The starting design was a 63-residue minibinder that lay against its target, the nucleoid-associated protein A2Z77_09010 from Chloroflexota, with its second and third helices. All structures and binding effects described here were predicted by computer, and none was measured in a laboratory.

Target sequence: MDKSILRQAQQLQAKLAKAQEELGNITVEAGSGGGAVKVVMDGHQKVRSVEISPEVVAAGDIDLLQDLVMTAVNEAITKSQELVNKHLSSLTGGLNIPGLL

Starting binder sequence: PSELRRTLEEYLDQLADDMSEEEYEEASEVLEILAGMEEYFPNRESREAFIEAGMELLRAVIN

The binder's second helix followed the target's N-terminal helix, from E22 beside target M1 to Y40 against target L16, Q20 and L88. In the third helix, binder F50 met target T92, while L57, A60 and V61 gathered around target I5. Each step mutated the binder in the running best, initially this design.

Step 1 changed I to Y at position 33, S to N at 46, F to N at 50 and A to L at 60. I33 had rested against target A9, Q10 and Q13, S46 had grazed target N85, and F50 and A60 had met target T92 and I5 respectively. The variant scored far below the running best and could not be placed reliably on the target. Crowding at 33 or 60, or the loss of a hydrophobic ring at 50, may have been responsible.

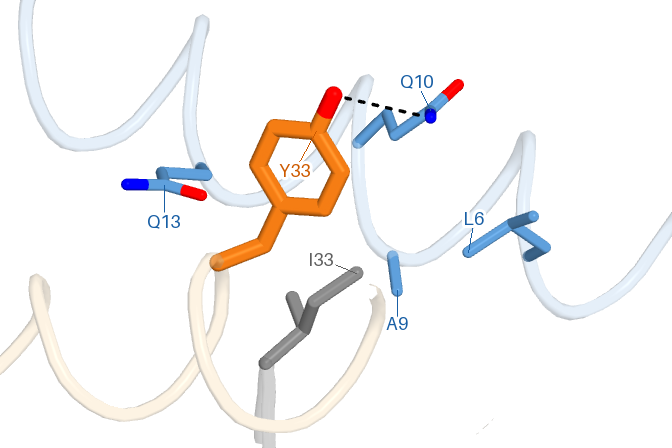
I to Y at position 33 near target A9, Q10 and Q13, with the old side chain gray, the new one orange and target residues blue. In every panel, a dashed line is a polar contact in that particular model; the text counts only contacts that most of the models share.

Step 2 replaced E with R at position 26 and E with K at 29. Both glutamates had touched target L6, and E26 also target K3. A much weaker binder was expected, with no dependable model of the complex. Two acidic side chains had become basic beside a target lysine, so charge repulsion was a likely cause.

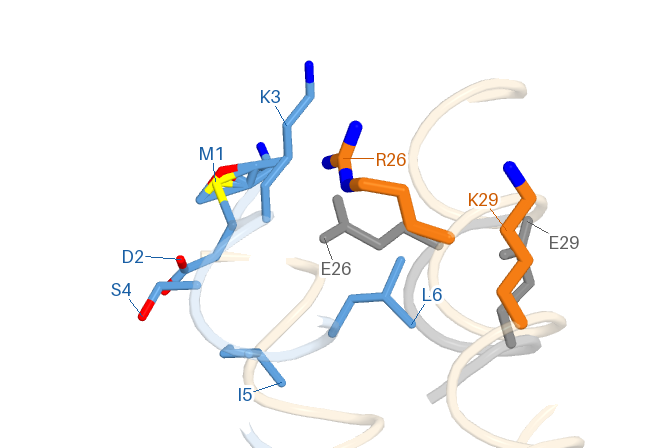
E to R at position 26 and E to K at 29, with target M1 through L6.

Step 3 combined E to F at position 26, V to G at 30, Y to H at 40 and E to A at 56. Besides E26's contacts with target K3 and L6, these residues had covered target I5 and L6 (V30), L16, Q20 and L88 (Y40), and L100 (E56). The result scored far below the running best, and its placement was uncertain. Glycine at 30 could have both loosened the helix and left a hollow, though the other mutations may have contributed.

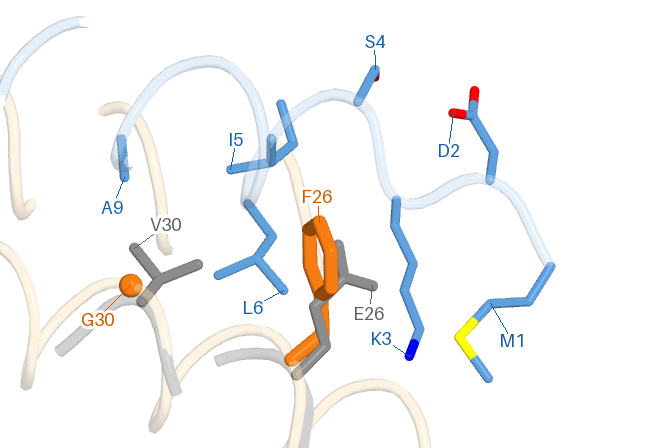
E to F at position 26 and V to G at 30, laid onto the earlier design's pose near target K3, I5 and L6.

In step 4, E became G at position 29 and E became I at 56, where the glutamates had touched target L6 and L100 respectively. This variant was expected to bind more weakly, and no clear binding arrangement emerged. Glycine and the β-branched isoleucine both favor helices less than glutamate does, which may have mattered.

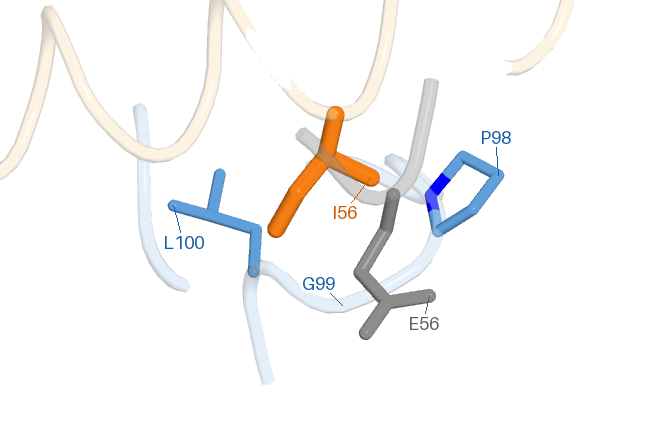
E to I at position 56 beside target P98, G99 and L100.

Step 5 changed E to M at position 22, next to target M1, and F to V at 50, against target T92. It scored below the running best, without a trustworthy fit. Valine may have been too short to fill the ring's space, although the effect of losing E22 could not be separated.

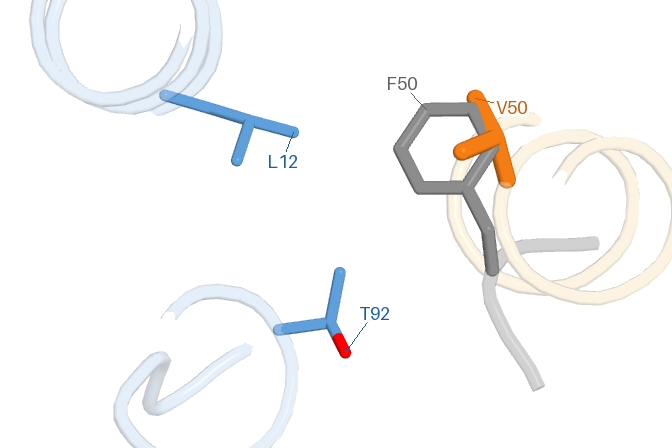
F to V at position 50 with target L12 and T92.

Step 6 introduced E to I at position 22, E to K at 26, M to F at 37 and N to Y at 43. The glutamates had lain along target M1, K3 and L6, M37 against target L12, Q13 and L16, and N43 just within reach of target N85. The prediction was for a far weaker binder whose position remained unresolved. A positive charge near target K3 was again a suspect, among several.

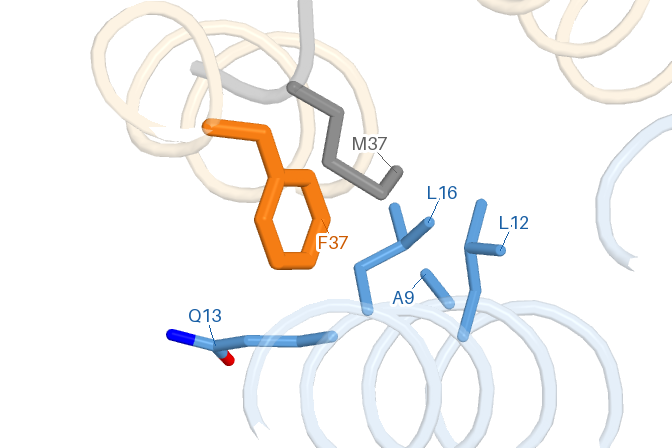
M to F at position 37 with target A9, L12, Q13 and L16.

Step 7 swapped I for L at position 33, over target A9, Q10 and Q13, and F for Y at 50, by target T92. The pair scored below the running best and gave no reliable complex. Both mutations were conservative, suggesting that at least one site was sensitive to exact shape or to an added hydroxyl.

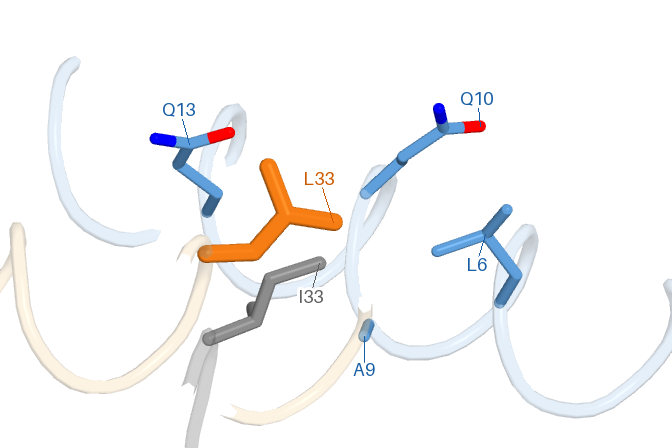
I to L at position 33 near target L6, A9, Q10 and Q13.

Step 8 changed M to K at position 37 and F to M at 50, whose original residues had met target L12, Q13 and L16, and target T92, respectively. Weaker binding was expected, and the docking was doubtful. Lysine would have brought a charge near two target leucines, and position 50 had again lost its phenylalanine.

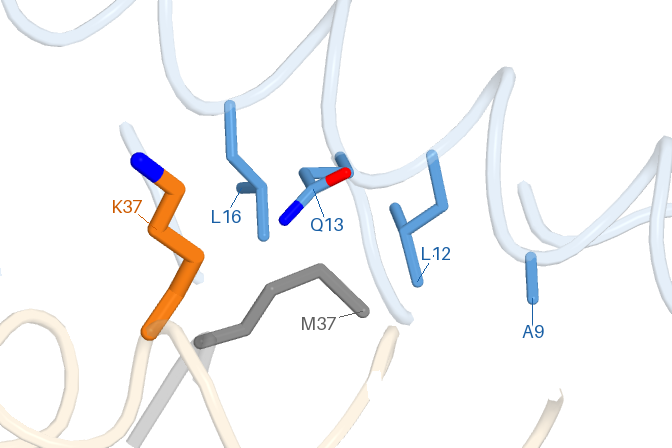
M to K at position 37, laid onto the earlier design's pose beside target L12, Q13 and L16.

Step 9 took V to R at position 30 and I to V at 33. V30 had touched target I5 and L6, with I33 a turn further along over target A9, Q10 and Q13. The variant fell far below the running best, with no convincing placement. A long, charged arginine probably fitted poorly in this close, hydrophobic spot, and valine offered less surface at 33.

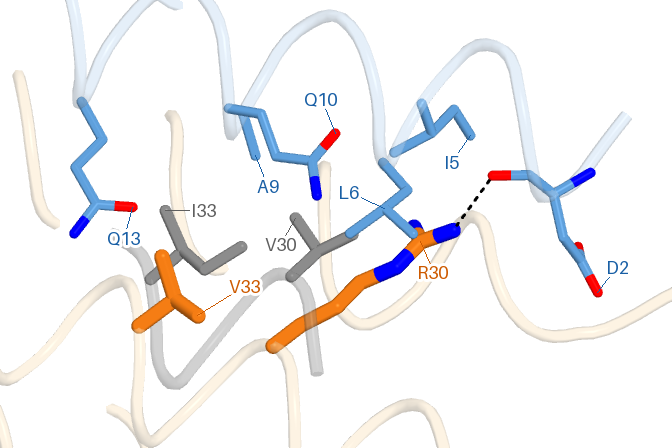
V to R at position 30 and I to V at 33, with target I5, L6, A9, Q10 and Q13.

Step 10 changed E to L at position 29, beside target L6, and L to I at 57, which had bridged target I5 and I97. It scored below the running best. L29 still touched target L6, but I57 let go of target I5 and lay against I97 and L100. Binder Y40 gained a hydrogen bond to the backbone of target A17, while E26, V30 and F41 lost target K3, I5 and L16 respectively. A looser hold on the target's N-terminal helix may have outweighed the new bond.

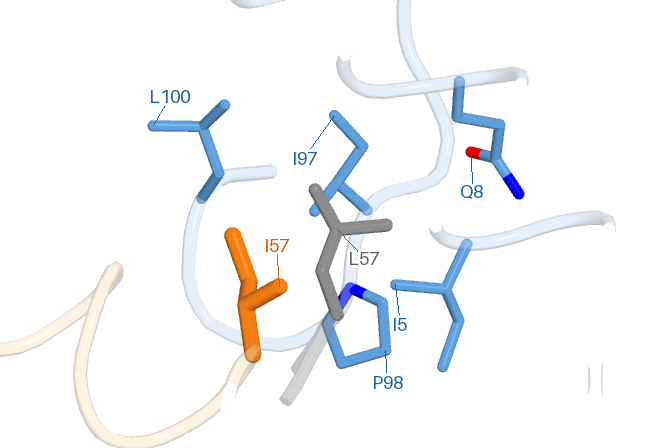
L to I at position 57 among target I5, Q8, I97 and L100.

In step 11, E became V at position 29, next to target L6, and S became A at 46, which had only brushed target N85. The design was expected to be a weaker binder and could not be positioned with confidence. As in each earlier replacement of E29, an acidic group near the target's N-terminus had gone, a plausible common cause.

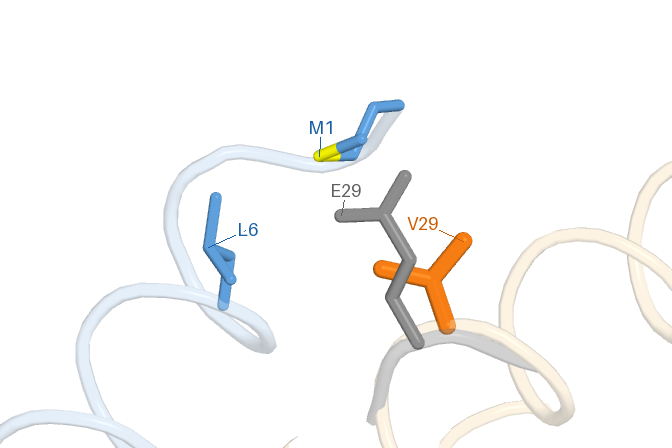
E to V at position 29 with target M1 and L6.

Step 12 changed N to L at position 43 and A to L at 53. N43 had made only glancing contact with target N85, and A53 had no consistent partner. The variant scored above the running best and replaced it, carrying both leucines forward. L43 lay against target E82 and N85, and L53 reached target T92 and I97. Elsewhere, binder E26 gained a hydrogen bond to the backbone of target I5, E29 formed a salt bridge with target K3, and V30 touched target A9. Filling underused space probably helped to seat the whole binder.

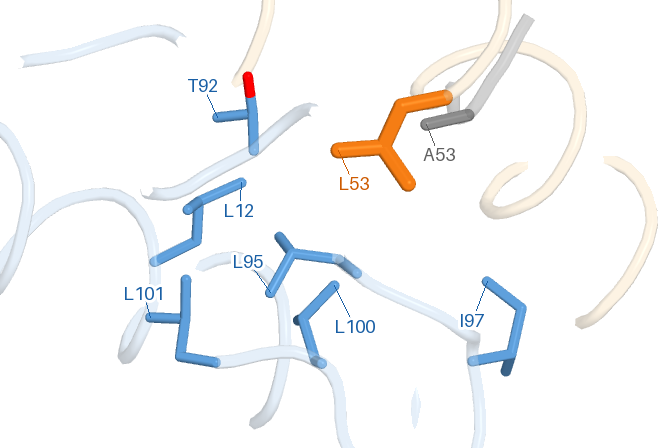
A to L at position 53 near target T92, L95 and I97.

Step 13 combined E to Q at position 23, L to N at 43, L to A at 53 and L to M at 57. E23 had no steady partner, while the leucines had touched target E82 and N85, T92 and I97, and I5 and I97, in that order. It scored about level with the running best and was not kept. Q23 stayed off the interface, N43 and A53 made only faint contacts, and binder P42 lost target V84. M57, however, stretched across target I5, Q8 and A9, perhaps making up for the two reversions.

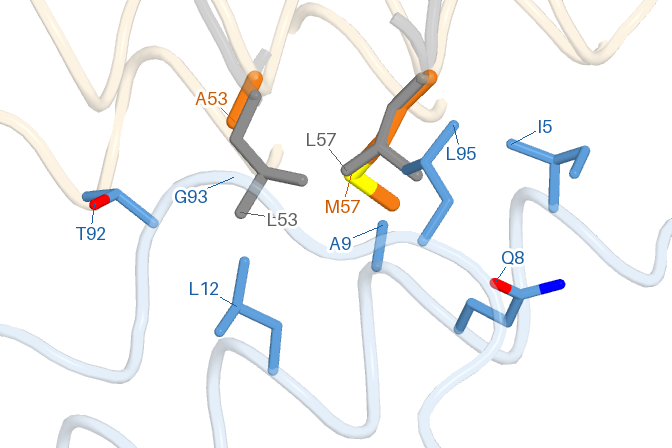
L to M at position 57 and L to A at 53, with target I5, Q8, A9, T92 and L95.

Step 14 changed E to W at position 26, E to L at 29, A to Y at 60 and V to W at 61. E26 had hydrogen-bonded to the backbone of target I5 and L6, E29 had paired with target K3, and A60 and V61 had flanked target I5. A far weaker binder was expected, with no credible docked structure. The mutations removed both carboxylates and probably overfilled the space around target I5.

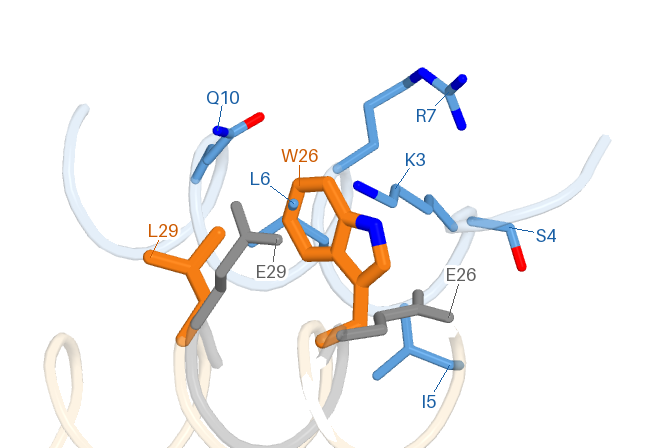
E to W at position 26 and E to L at 29, laid onto the earlier design's pose near target K3 through R7.

Step 15 brought M to Y at position 37, S to G at 46, E to R at 56 and L to M at 57. M37 had met target L12, Q13 and L16, and L57 target I5 and I97, whereas S46 only skimmed target N85 and S89, and E56 target I97. Expected to be a stronger binder, this variant became the running best with all four mutations. Y37 hydrogen-bonded to target Q13 and kept L16, G46 remained in light contact, R56 leaned on target L100, and M57 spanned target I5, Q8, A9 and I97. Binder F50 gained target L16, while F41 lost it and Y40 lost target A17. The tyrosine's hydrogen bond and the methionine's flexible reach were plausible contributors, but neither was tested alone.

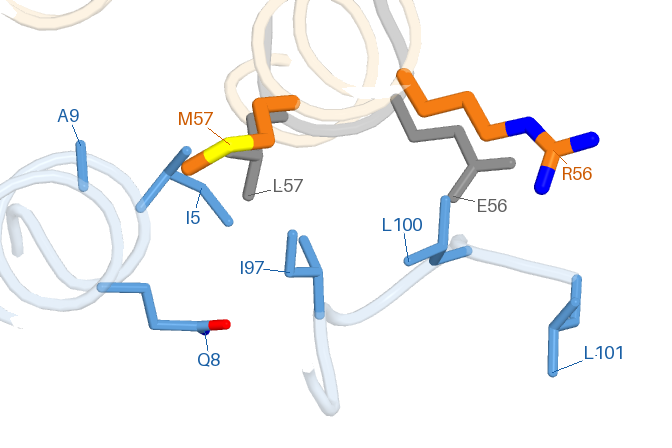
L to M at position 57 and E to R at 56, with target I5, Q8, A9, I97 and L100.

Step 16 changed V to T at position 30, against target I5, L6 and A9, and G to P at 36, which had no regular target contact. It scored above the running best, and both mutations were carried forward. T30 touched the same residues more lightly and P36 stayed clear of the target, while binder E22 regained target M1 and I33 picked up target L6. These contacts did not readily explain the gain, though proline may have adjusted the helix's shape.

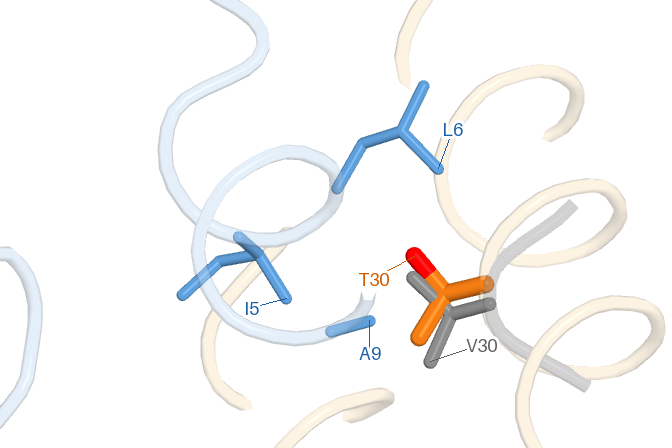
V to T at position 30 beside target I5, L6 and A9.

Step 17 changed E to Q at position 23, away from the interface, and T to V at 30, in light contact with target I5, L6 and A9. Predicted binding was essentially unchanged, so the running best stayed. Q23 found no partner, V30 sat more firmly on those target residues, and binder I33 lost target L6. Either small branched side chain seemed acceptable at 30, hinting that the previous gain owed more to P36.

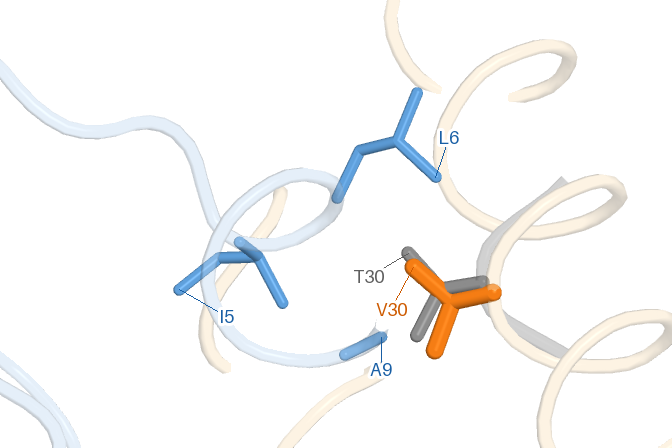
T to V at position 30 beside target I5, L6 and A9.

The best design overall came from step 16. It had a confidently modelled interface and was expected to be a far stronger binder than the start, from which it differed by T30, P36, Y37, L43, G46, L53, R56 and M57.

Final binder sequence: PSELRRTLEEYLDQLADDMSEEEYEEASETLEILAPYEEYFPLREGREAFIELGMRMLRAVIN

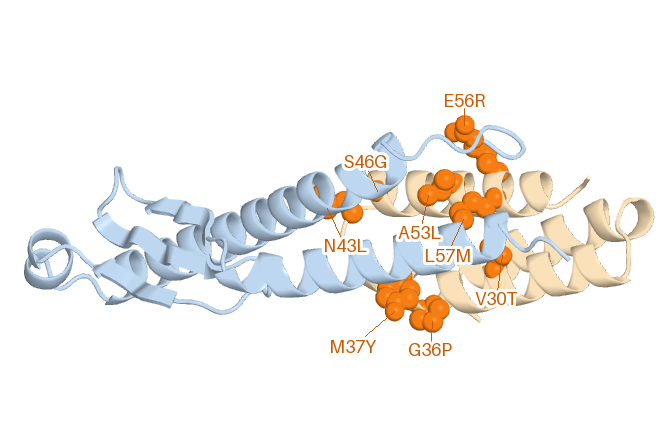
The whole final complex, with the target pale blue, the binder pale orange and side chains that differ from the start as orange spheres.

At the target's N-terminus, the predictions favored glutamates at binder positions 26 and 29, the first hydrogen-bonding to the backbone of target S4, I5 and L6 and the second pairing with target K3. Along the target's first helix, they favored valine or threonine at 30, isoleucine at 33, and tyrosines at 37 and 40 covering target Q13, L16 and Q20. Around target I5, the preferred set was a flexible methionine at 57 with compact A60 and V61. On the target's later helix, binder L43 lay against Q81, E82 and N85, the backbone of G46 hydrogen-bonded to N85, and F50 and L53 covered T92.

The predictions disfavored basic or nonpolar replacements at 26 and 29, glycine or arginine at 30, every tested substitute for I33 or F50, and bulky residues at 60 and 61. Because every mutation arrived with others, these preferences remained inferences from combinations.